User: The site on this bacterial glutaredoxin sets exposed aromatic rings, a cysteine and a proline among arginines and aspartates. How does an antibody Fv cover a surface that is both greasy and charged?

The target is: MTAPVKLYTTRFCPYCVSAKRLLQNKHVDYLEISVDGDLNKRAEMTELSGRRTVPQIWIGDLHIGGFDELAALDRQGRLDSLLEQAQ

The starting Fv is: VH: QVQLQQSGPRLVRPSQTLSLTCAISGDSITARGFYWSWIRQSPSRGLEWLGRTFAHDSEFNKYAVSVESRITVNPDTSRNQFTLQLNSVTPEDTALYYCAREPHGDADDHYFDYWGQGTLVTVSS VL: QSALTQPASVSGSPGQSITISCTGTSSDVDLLKYIHWYQQHPDKAPKVLLYEISKRASGVSSRFSGSKSGNTASLTISGLQAEDQADYHCQSLDDDGYVVFGGGTKLTVL

A model of the two together, with the target as the first chain:
């Protein structure tokens, strides 16, 4: 019923930790894709998002962006509805 | 374009606190994607990382195990600088101290791209 | 001592190629995921040369190259020049987020 959530992350990035905590606090299941020491996954993230920074977050096919964008959606009360949308 | 300028005393007595300041120009300490670190260098130990601060959340500060009981690294966002406090110094803390910028969360993670000029601190009676 | 081992010194003549090694201990093989290299001239702060094993920092000559094989990262300097005489340090980030430096290598240009 909920749209799948996917994140590209590195291990020691504060924004990645914060994004995962936000999703965990909302009891959202997510797929984490580590780009640590993985040039192919970094290239994949860059191609799909147009950005080189972590985290990069998708809800279904919708590219949310990083932690700031995710947090803003949650503060605005819009994140739950995005998670419920069929893709 | 980014410059790190260090200041602080060059002589500290044993058991006192070593305090150094690193002033940042050409960028903000709150710029996204950076930690701010202190590193020291001595002939016997070479380069030794001491710790880092994350200006937005001190939870992400981290200190080397060897000094963690004595060290604090703090940002001062209003002055665009960060400080090192090392308590209870001994002559073994005599070293050349550097501040440095540490990228994170970017493709270019966890190296030190800009360094301060260095401050030689002697701990002696 | 250090979890990253470098030779204490290396020498070469102008025009030669030299290699400086940085070897992780068997217990810290993953340290080589985040190997970076610094050049330090006398009385100067270190300057980043290479990051993420082989990527050159801005303004660094293509004479500097990096590689990794097994438990050893290597910095290679081709066409050795007098100005390359300096100390060279490797550096990594361990699995717990602690920064680790190698012991440093003094390069002498003969």
């Amino acid at each position: 019923m909920t749209a799948p959530v996917k994140l590209y992350t590195t291990r020691f990035c504060p924004y990645c930790v914060s994004a995962k905590r936000l999703l965990q606090n909302k009891h959202v299941d997510y797929l984490e894709i580590s780009v640590d020491g993985d040039l192919n996954k970094r290239a994949e993230m860059t191609e799909l998002s147009g950005r080189r920074t972590v985290p990069q977050i998708w809800i279904g096919d919708l590219h949310i962006g990083g932690f700031d964008e995710l947090a803003a959606l949650d503060r605005q009360g819009r994140l739950d509805s995005l998670l419920e949308q069929a893709q | 374009q980014v410059q790190l300028q260090q200041s602080g005393p060059r002589l500290v007595r044993p058991s006192q606190t070593l305090s150094l300041t690193c002033a940042i120009s050409g960028d903000s300490i709150t710029a996204r994607g950076f930690y701010w670190s202190w590193i020291r260098q001595s002939p016997s130990r070479g380069l030794e990382w001491l710790g880092r601060t994350f200006a937005h959340d001190s939870e992400f500060n981290k200190y080397a195990v060897s000094v963690e009981s004595r060290i604090t690294v703090n940002p001062d966002t209003s002055r665009n600088q960060f400080t090192l406090q090392l308590n209870s110094v001994t002559p073994e803390d005599t070293a050349l101290y550097y501040c440095a910028r540490e990228p994170h969360g970017d493709a270019d993670d966890h190296y030190f791209d800009y360094w301060g000029q260095g401050t030689l601190v002697t701990v002696s009676s | 001592q250090s979890a990253l081992t470098q030779p204490a010194s290396v020498s070469g003549s102008p025009g030669q190629s030299i290699t400086i090694s940085c070897t992780g201990t068997s217990s810290d093989v993953d340290l080589l995921k985040y190997i970076h290299w610094y050049q330090q001239h006398p009385d100067k702060a270190p300057k980043v040369l290479l990051y993420e094993i082989s990527k050159r920092a801005s303004g660094v000559s293509s004479r500097f190259s990096g590689s990794k094989s097994g438990n050893t990262a290597s910095l290679t300097i081709s066409g050795l020049q007098a100005e390359d005489q300096a100390d060279y340090h490797c550096q990594s980030l361990d699995d717990d987020g602690y920064v680790v430096f190698g012991g440093g290598t003094k390069l002498t240009v003969l």

Reply: We can compare each candidate with the incumbent, the best design so far. All structures and outcomes here come from computed predictions, not measurements. HC and LC mark the binder's heavy and light chains, and residues without a chain label belong to the target. Numbering runs sequentially along each chain, not by an antibody scheme.

User: Does LC D95W cost us anything in binding?

Reply: Yes, predicted binding drops. In CDR-L3, the aspartate forms a salt bridge and a backbone hydrogen bond with target R11. Tryptophan removes the charge and adds bulk, a plausible cause, but the candidate cannot be placed reliably, so its contacts are unknown.

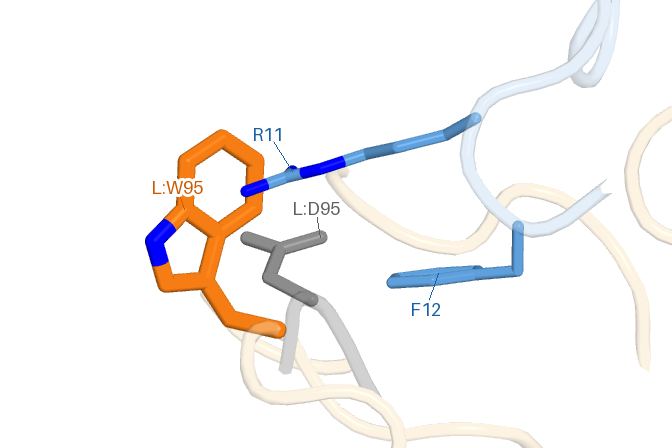
LC D95W, overlaid on the earlier pose near target R11 and F12, with the old side chain gray, the new one orange and target residues blue. These views use one predicted model apiece and draw its polar contacts as dashes; the description keeps to bonds found in a majority of the models.

User: I need a binder at least as good as the incumbent. Does HC Y35V+F60M clear that bar?

Reply: No, it is predicted to fall short. HC Y35 in CDR-H1 hydrogen-bonds to the backbone of target F12 and rests against P14, while HC F60 in CDR-H2 covers P14 and V17. Losing both rings probably weakens that fit, though there is no trustworthy new pose and neither mutation is isolated.

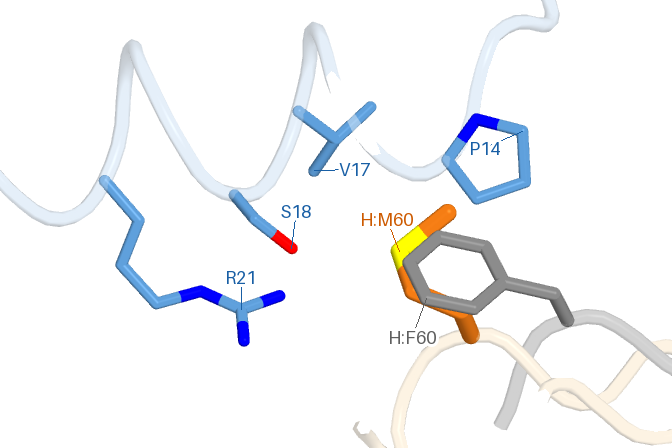
HC F60M beside target P14, V17, S18 and R21.

User: Would swapping the incumbent for HC H104F improve our hit?

Reply: Yes, a large predicted improvement, and it becomes the incumbent. This CDR-H3 histidine touches only target P14, whereas phenylalanine spans C13, P14 and Y15. A larger, less polar ring seems to suit this hydrophobic patch.

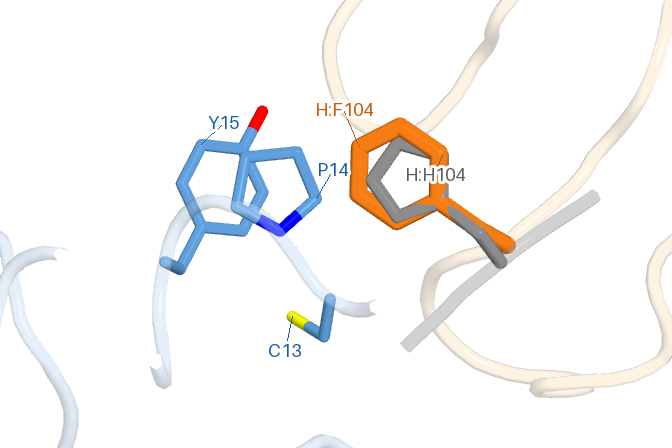
HC H104F beside target C13, P14 and Y15.

User: Does HC D106G+D108T cost us any binding?

Reply: No, it gains predicted binding and is carried forward. In the incumbent's CDR-H3, HC D106 leans on target T53 and HC D108 pairs with R42. Afterwards, the glycine backbone hydrogen-bonds to R42 and the threonine has no lasting contact. Glycine's flexibility may outweigh the lost salt bridge, but the two mutations cannot be separated.

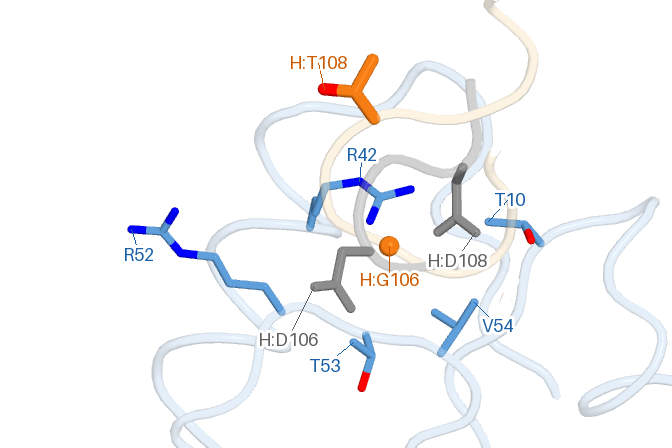
HC D106G+D108T near target R42, R52 and T53.

User: Is HC D109T at least as good as the incumbent?

Reply: No, its modelled binding falls short. The CDR-H3 aspartate only grazes target T10 and R42, and threonine grazes R42. HC A107 and LC E52 even gain bonds to R42, so the contacts do not explain the decline.

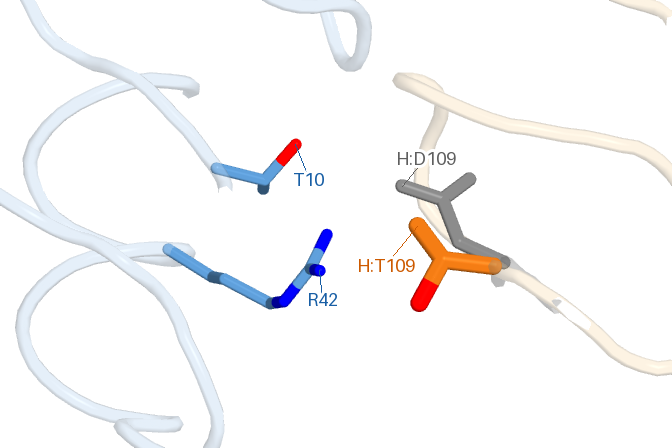
HC D109T near target T10 and R42.

User: Would switching to HC G105E improve our hit?

Reply: No, it is predicted to be a lateral change, so the incumbent stays. Glutamate keeps this CDR-H3 position's main-chain hydrogen bond with target V54 and adds contact with Y15 and T53. Elsewhere, LC Y34 trades D36 for G37, and R42 loses HC G106 but gains HC A107 and LC E52. These changes may cancel out.

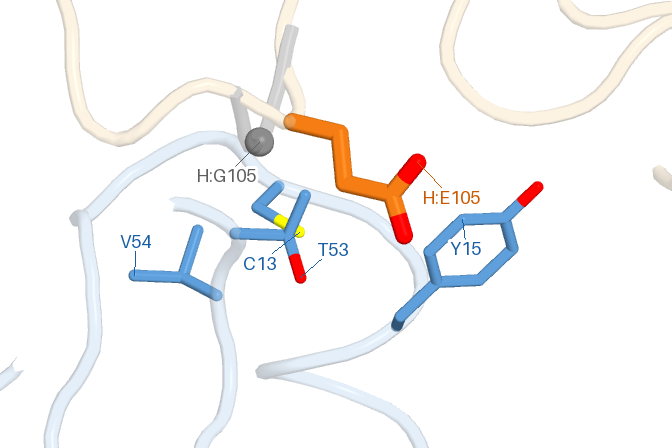
HC G105E beside target Y15, T53 and V54.

User: Is there a binding cost to HC F104L+D109L?

Reply: Yes, a large predicted loss. HC L104 reaches only target P14, giving up C13 and Y15, and HC L109 loses the aspartate's faint contacts. The HC G105 bond to V54 also goes. This fits a need for a broad ring at HC 104, although the second mutation may contribute.

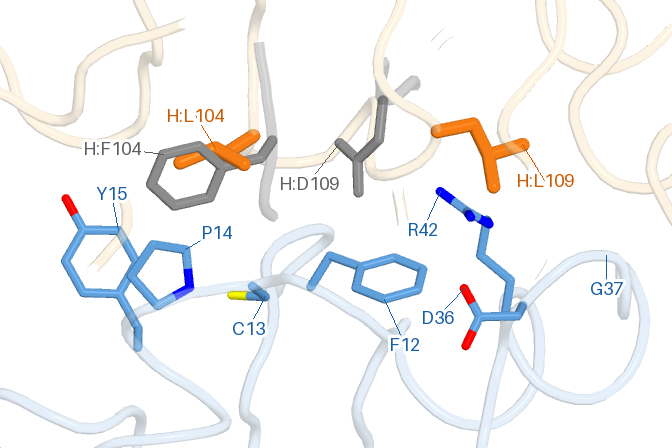
HC F104L+D109L near target C13, P14, Y15 and R42.

User: Does HC G105T + LC Y34N clear the incumbent's bar?

Reply: No, it is expected to bind less well. Threonine touches target Y15 and T53 and keeps the V54 bond, much as glutamate does. In CDR-L1, the tyrosine lies against D36 and hydrogen-bonds to it, while asparagine merely brushes G37 and R42. That loss is a likely cause, though HC G106 also lets go of R42.

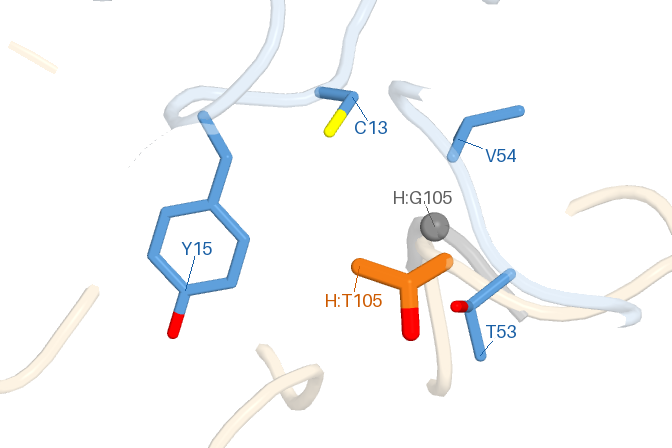
HC G105T beside target Y15, T53 and V54.

User: Would HC R32I be an improvement?

Reply: No, a large predicted setback. The CDR-H1 arginine lies along target Y15 and forms a salt bridge with D68. Isoleucine keeps only the Y15 contact, which suggests that the charge pair matters greatly.

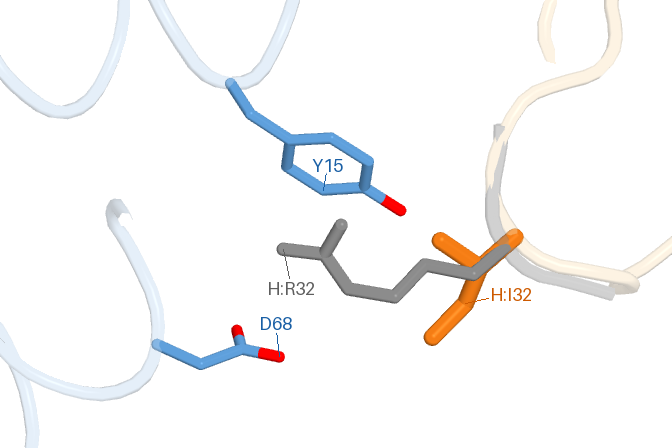
HC R32I beside target Y15 and D68.

User: Does HC G105E+T108D+Y111D + LC D30F cost us anything?

Reply: No, computed binding improves, and this becomes the incumbent. LC D30 in CDR-L1 has no stable partner, but phenylalanine there settles against target R11, F12 and D36. HC E105 adds Y15 and T53 while keeping the V54 bond, and LC K33 leaves G37. HC 108 and 111 make no lasting contact before or after. The new ring is an attractive explanation, since HC G105E alone is about neutral, but no candidate isolates it.

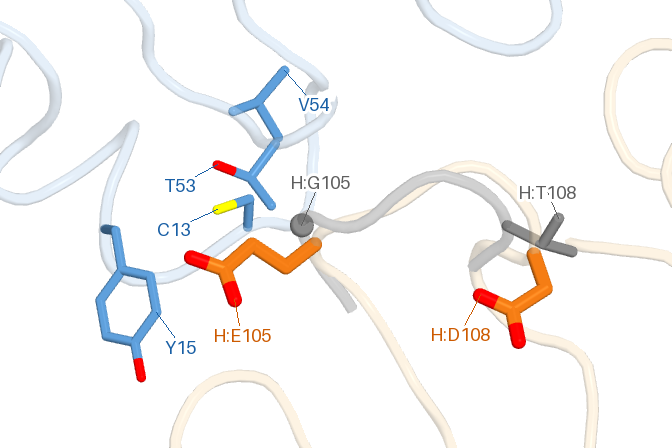
HC G105E+T108D with target Y15, T53 and V54.

User: Does HC R32P at least match this incumbent?

Reply: No, it is predicted to fall far short. Proline loses the salt bridge with target D68 and scarcely reaches Y15, and LC D95 loses its salt bridge with R11. The missing charge again seems important, and proline may also constrain the loop.

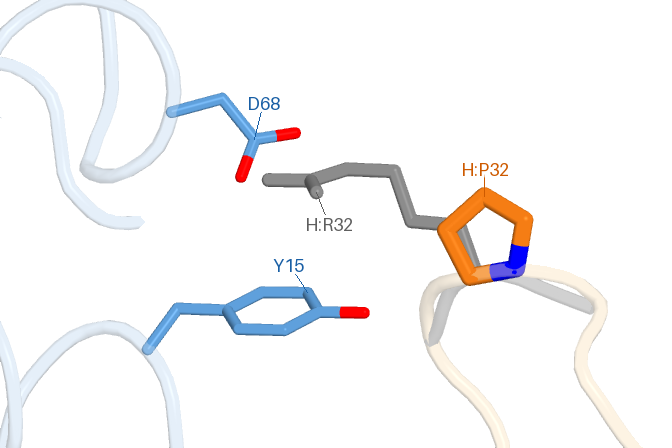
HC R32P beside target Y15 and D68.

User: Would moving to HC R32Y+H110T improve our hit?

Reply: No, a major setback in the predictions. Tyrosine touches target Y15 and D68 but cannot form a salt bridge, and threonine drops the CDR-H3 histidine's contact with F12. The binder shifts, separating HC F104 from C13 and HC E105 from Y15 and V54. Touching D68 apparently cannot replace pairing with it, though either mutation could drive the shift.

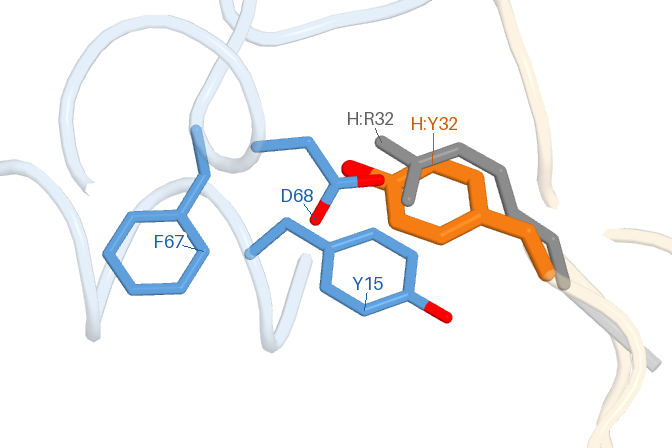
HC R32Y beside target Y15, F67 and D68.

User: Do we lose binding with HC Y35W+E59H+A107Q + LC G97F?

Reply: Yes, the predicted loss is large. HC W35 keeps target P14 but lacks the hydrogen bond to F12, and HC H59 in CDR-H2 loses the salt bridge with R21. HC Q107 gives up a faint R42 contact. LC F97 in CDR-L3 covers R11 and F12, where glycine only skims F12, yet the pose moves and the V54 bond breaks. Lost polar pairings may outweigh the added packing, with no single mutation clearly responsible.

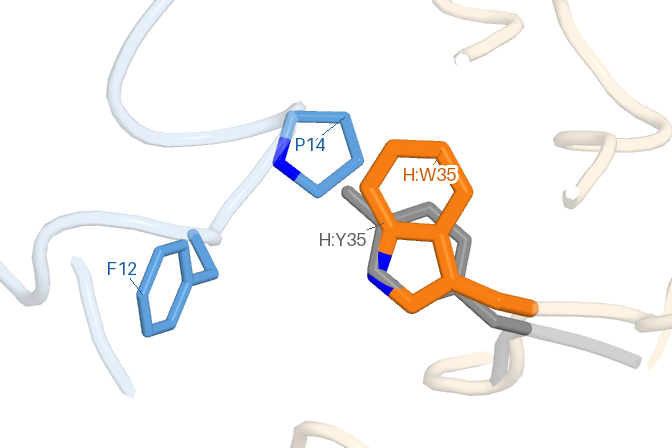
HC Y35W beside target F12 and P14.

User: Does LC F30E+K33D meet the incumbent's standard?

Reply: No, its predicted binding is weaker. Glutamate loses the ring's contacts with target R11, F12 and D36. Nearby, LC K33 rests on D36, whereas aspartate there touches G37 and pairs with R11. The new salt bridge apparently does not repay the lost packing.

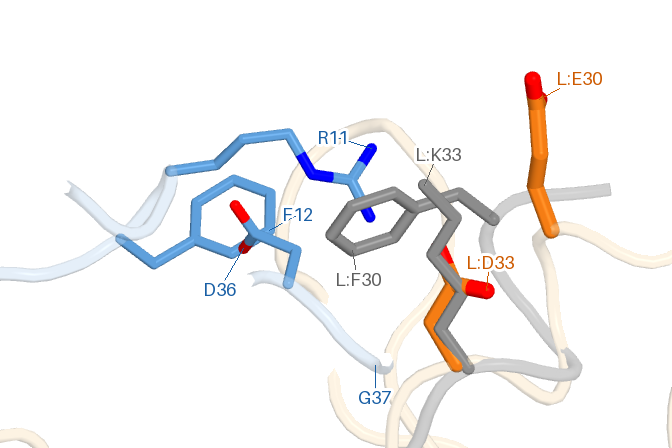
LC F30E+K33D near target R11, F12, D36 and G37.

User: Would trading the incumbent for HC F54P+E59D help?

Reply: No, a modelled setback. Both CDR-H2 positions disengage: proline loses the ring's hold on target P14 and Y15, and aspartate loses the salt bridge with R21. It has glutamate's charge but may be too short. R42 also exchanges HC G106 and HC D109 for LC E52, so several losses could contribute.

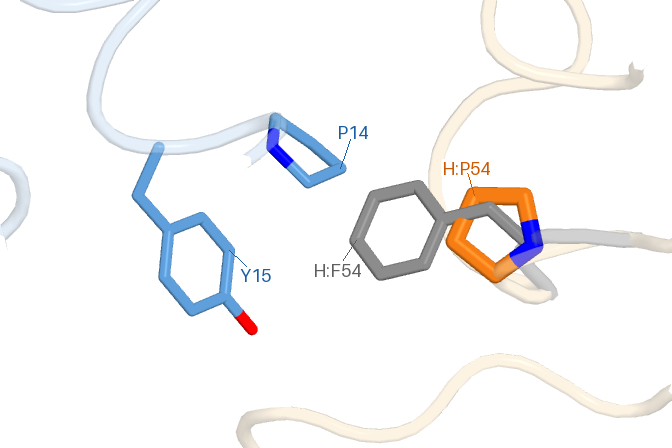
HC F54P beside target P14 and Y15.

User: Does LC D96V+G97F carry a cost?

Reply: Yes, predicted binding falls sharply. Both original CDR-L3 residues skim target F12; valine loses that touch, while phenylalanine makes fuller contact. Elsewhere, HC G106 and HC D109 lose their bonds to R42 and LC K33 leaves D36, despite gains such as LC E52 pairing with R52. Added bulk may disturb the wider interface.

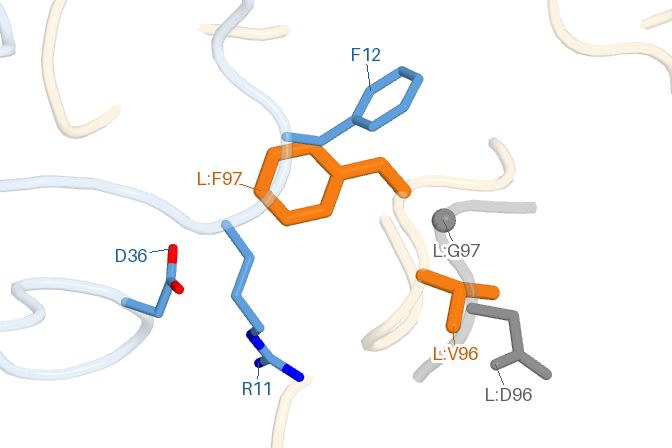
LC D96V+G97F near target R11, F12 and D36.

User: Does HC F54K+G106W+H110W + LC K33N clear the bar?

Reply: No, it is computed to fall far below it. HC K54 keeps target P14 but loses Y15, HC W106 trades the R42 hydrogen bond for contact with R52 and T53, and HC W110 loses F12. LC N33 touches G37 instead of D36, and the HC D109 salt bridge with R42 breaks. Thinner coverage of the target's rings may matter, but the causes are entangled.

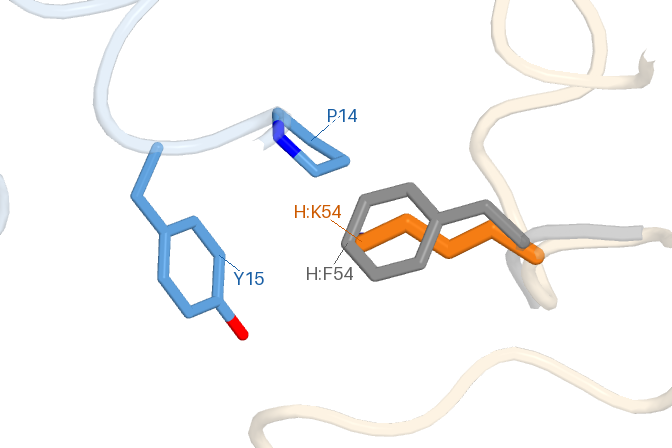
HC F54K beside target P14 and Y15.

User: Which design comes out best overall?

Reply: The incumbent, which differs from the start by HC H104F+G105E+D106G+Y111D + LC D30F, with HC 108 back at aspartate. It is predicted to bind far better than the start, and its interface is modelled with confidence.

Its sequence is: VH: QVQLQQSGPRLVRPSQTLSLTCAISGDSITARGFYWSWIRQSPSRGLEWLGRTFAHDSEFNKYAVSVESRITVNPDTSRNQFTLQLNSVTPEDTALYYCAREPFEGADDHDFDYWGQGTLVTVSS VL: QSALTQPASVSGSPGQSITISCTGTSSDVFLLKYIHWYQQHPDKAPKVLLYEISKRASGVSSRFSGSKSGNTASLTISGLQAEDQADYHCQSLDDDGYVVFGGGTKLTVL

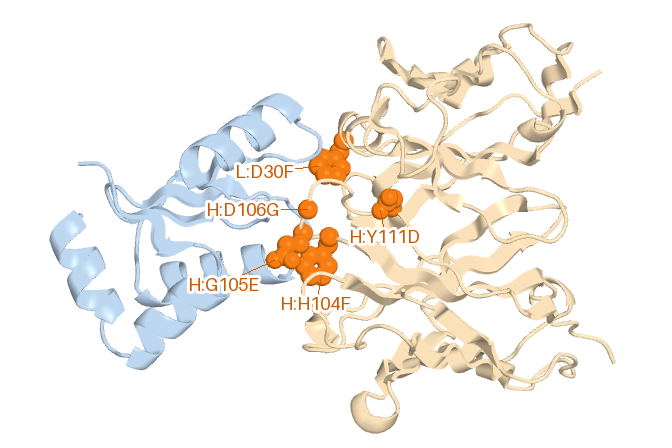
The whole final complex, with the target pale blue, the binder pale orange and side chains that differ from the start as orange spheres.

User: So what does this target want from a binder?

Reply: The predictions favor aromatic cover over target F12 through Y15. Phenylalanine at HC 104 has the clearest support. Combined mutations also point to HC Y35, HC F54 and HC F60 around P14, and to LC F30 and HC H110 against F12.

Around that core, they favor polar partners of suitable charge and reach, above all arginine at HC 32 for target D68. Others are HC E59 for R21, LC D95 for R11, HC D109 near R42 and LC Y34 for D36. The CDR-H3 backbone takes part too, bonding to V54 from HC 105 and to R42 from a glycine at HC 106.

They disfavor removing those charges, shortening the acid at HC 59 or replacing the core rings with nonaromatic side chains. Extra bulk is no sure gain either: both candidates with phenylalanine at LC 97 fare far worse despite its added contact, although each carries other mutations.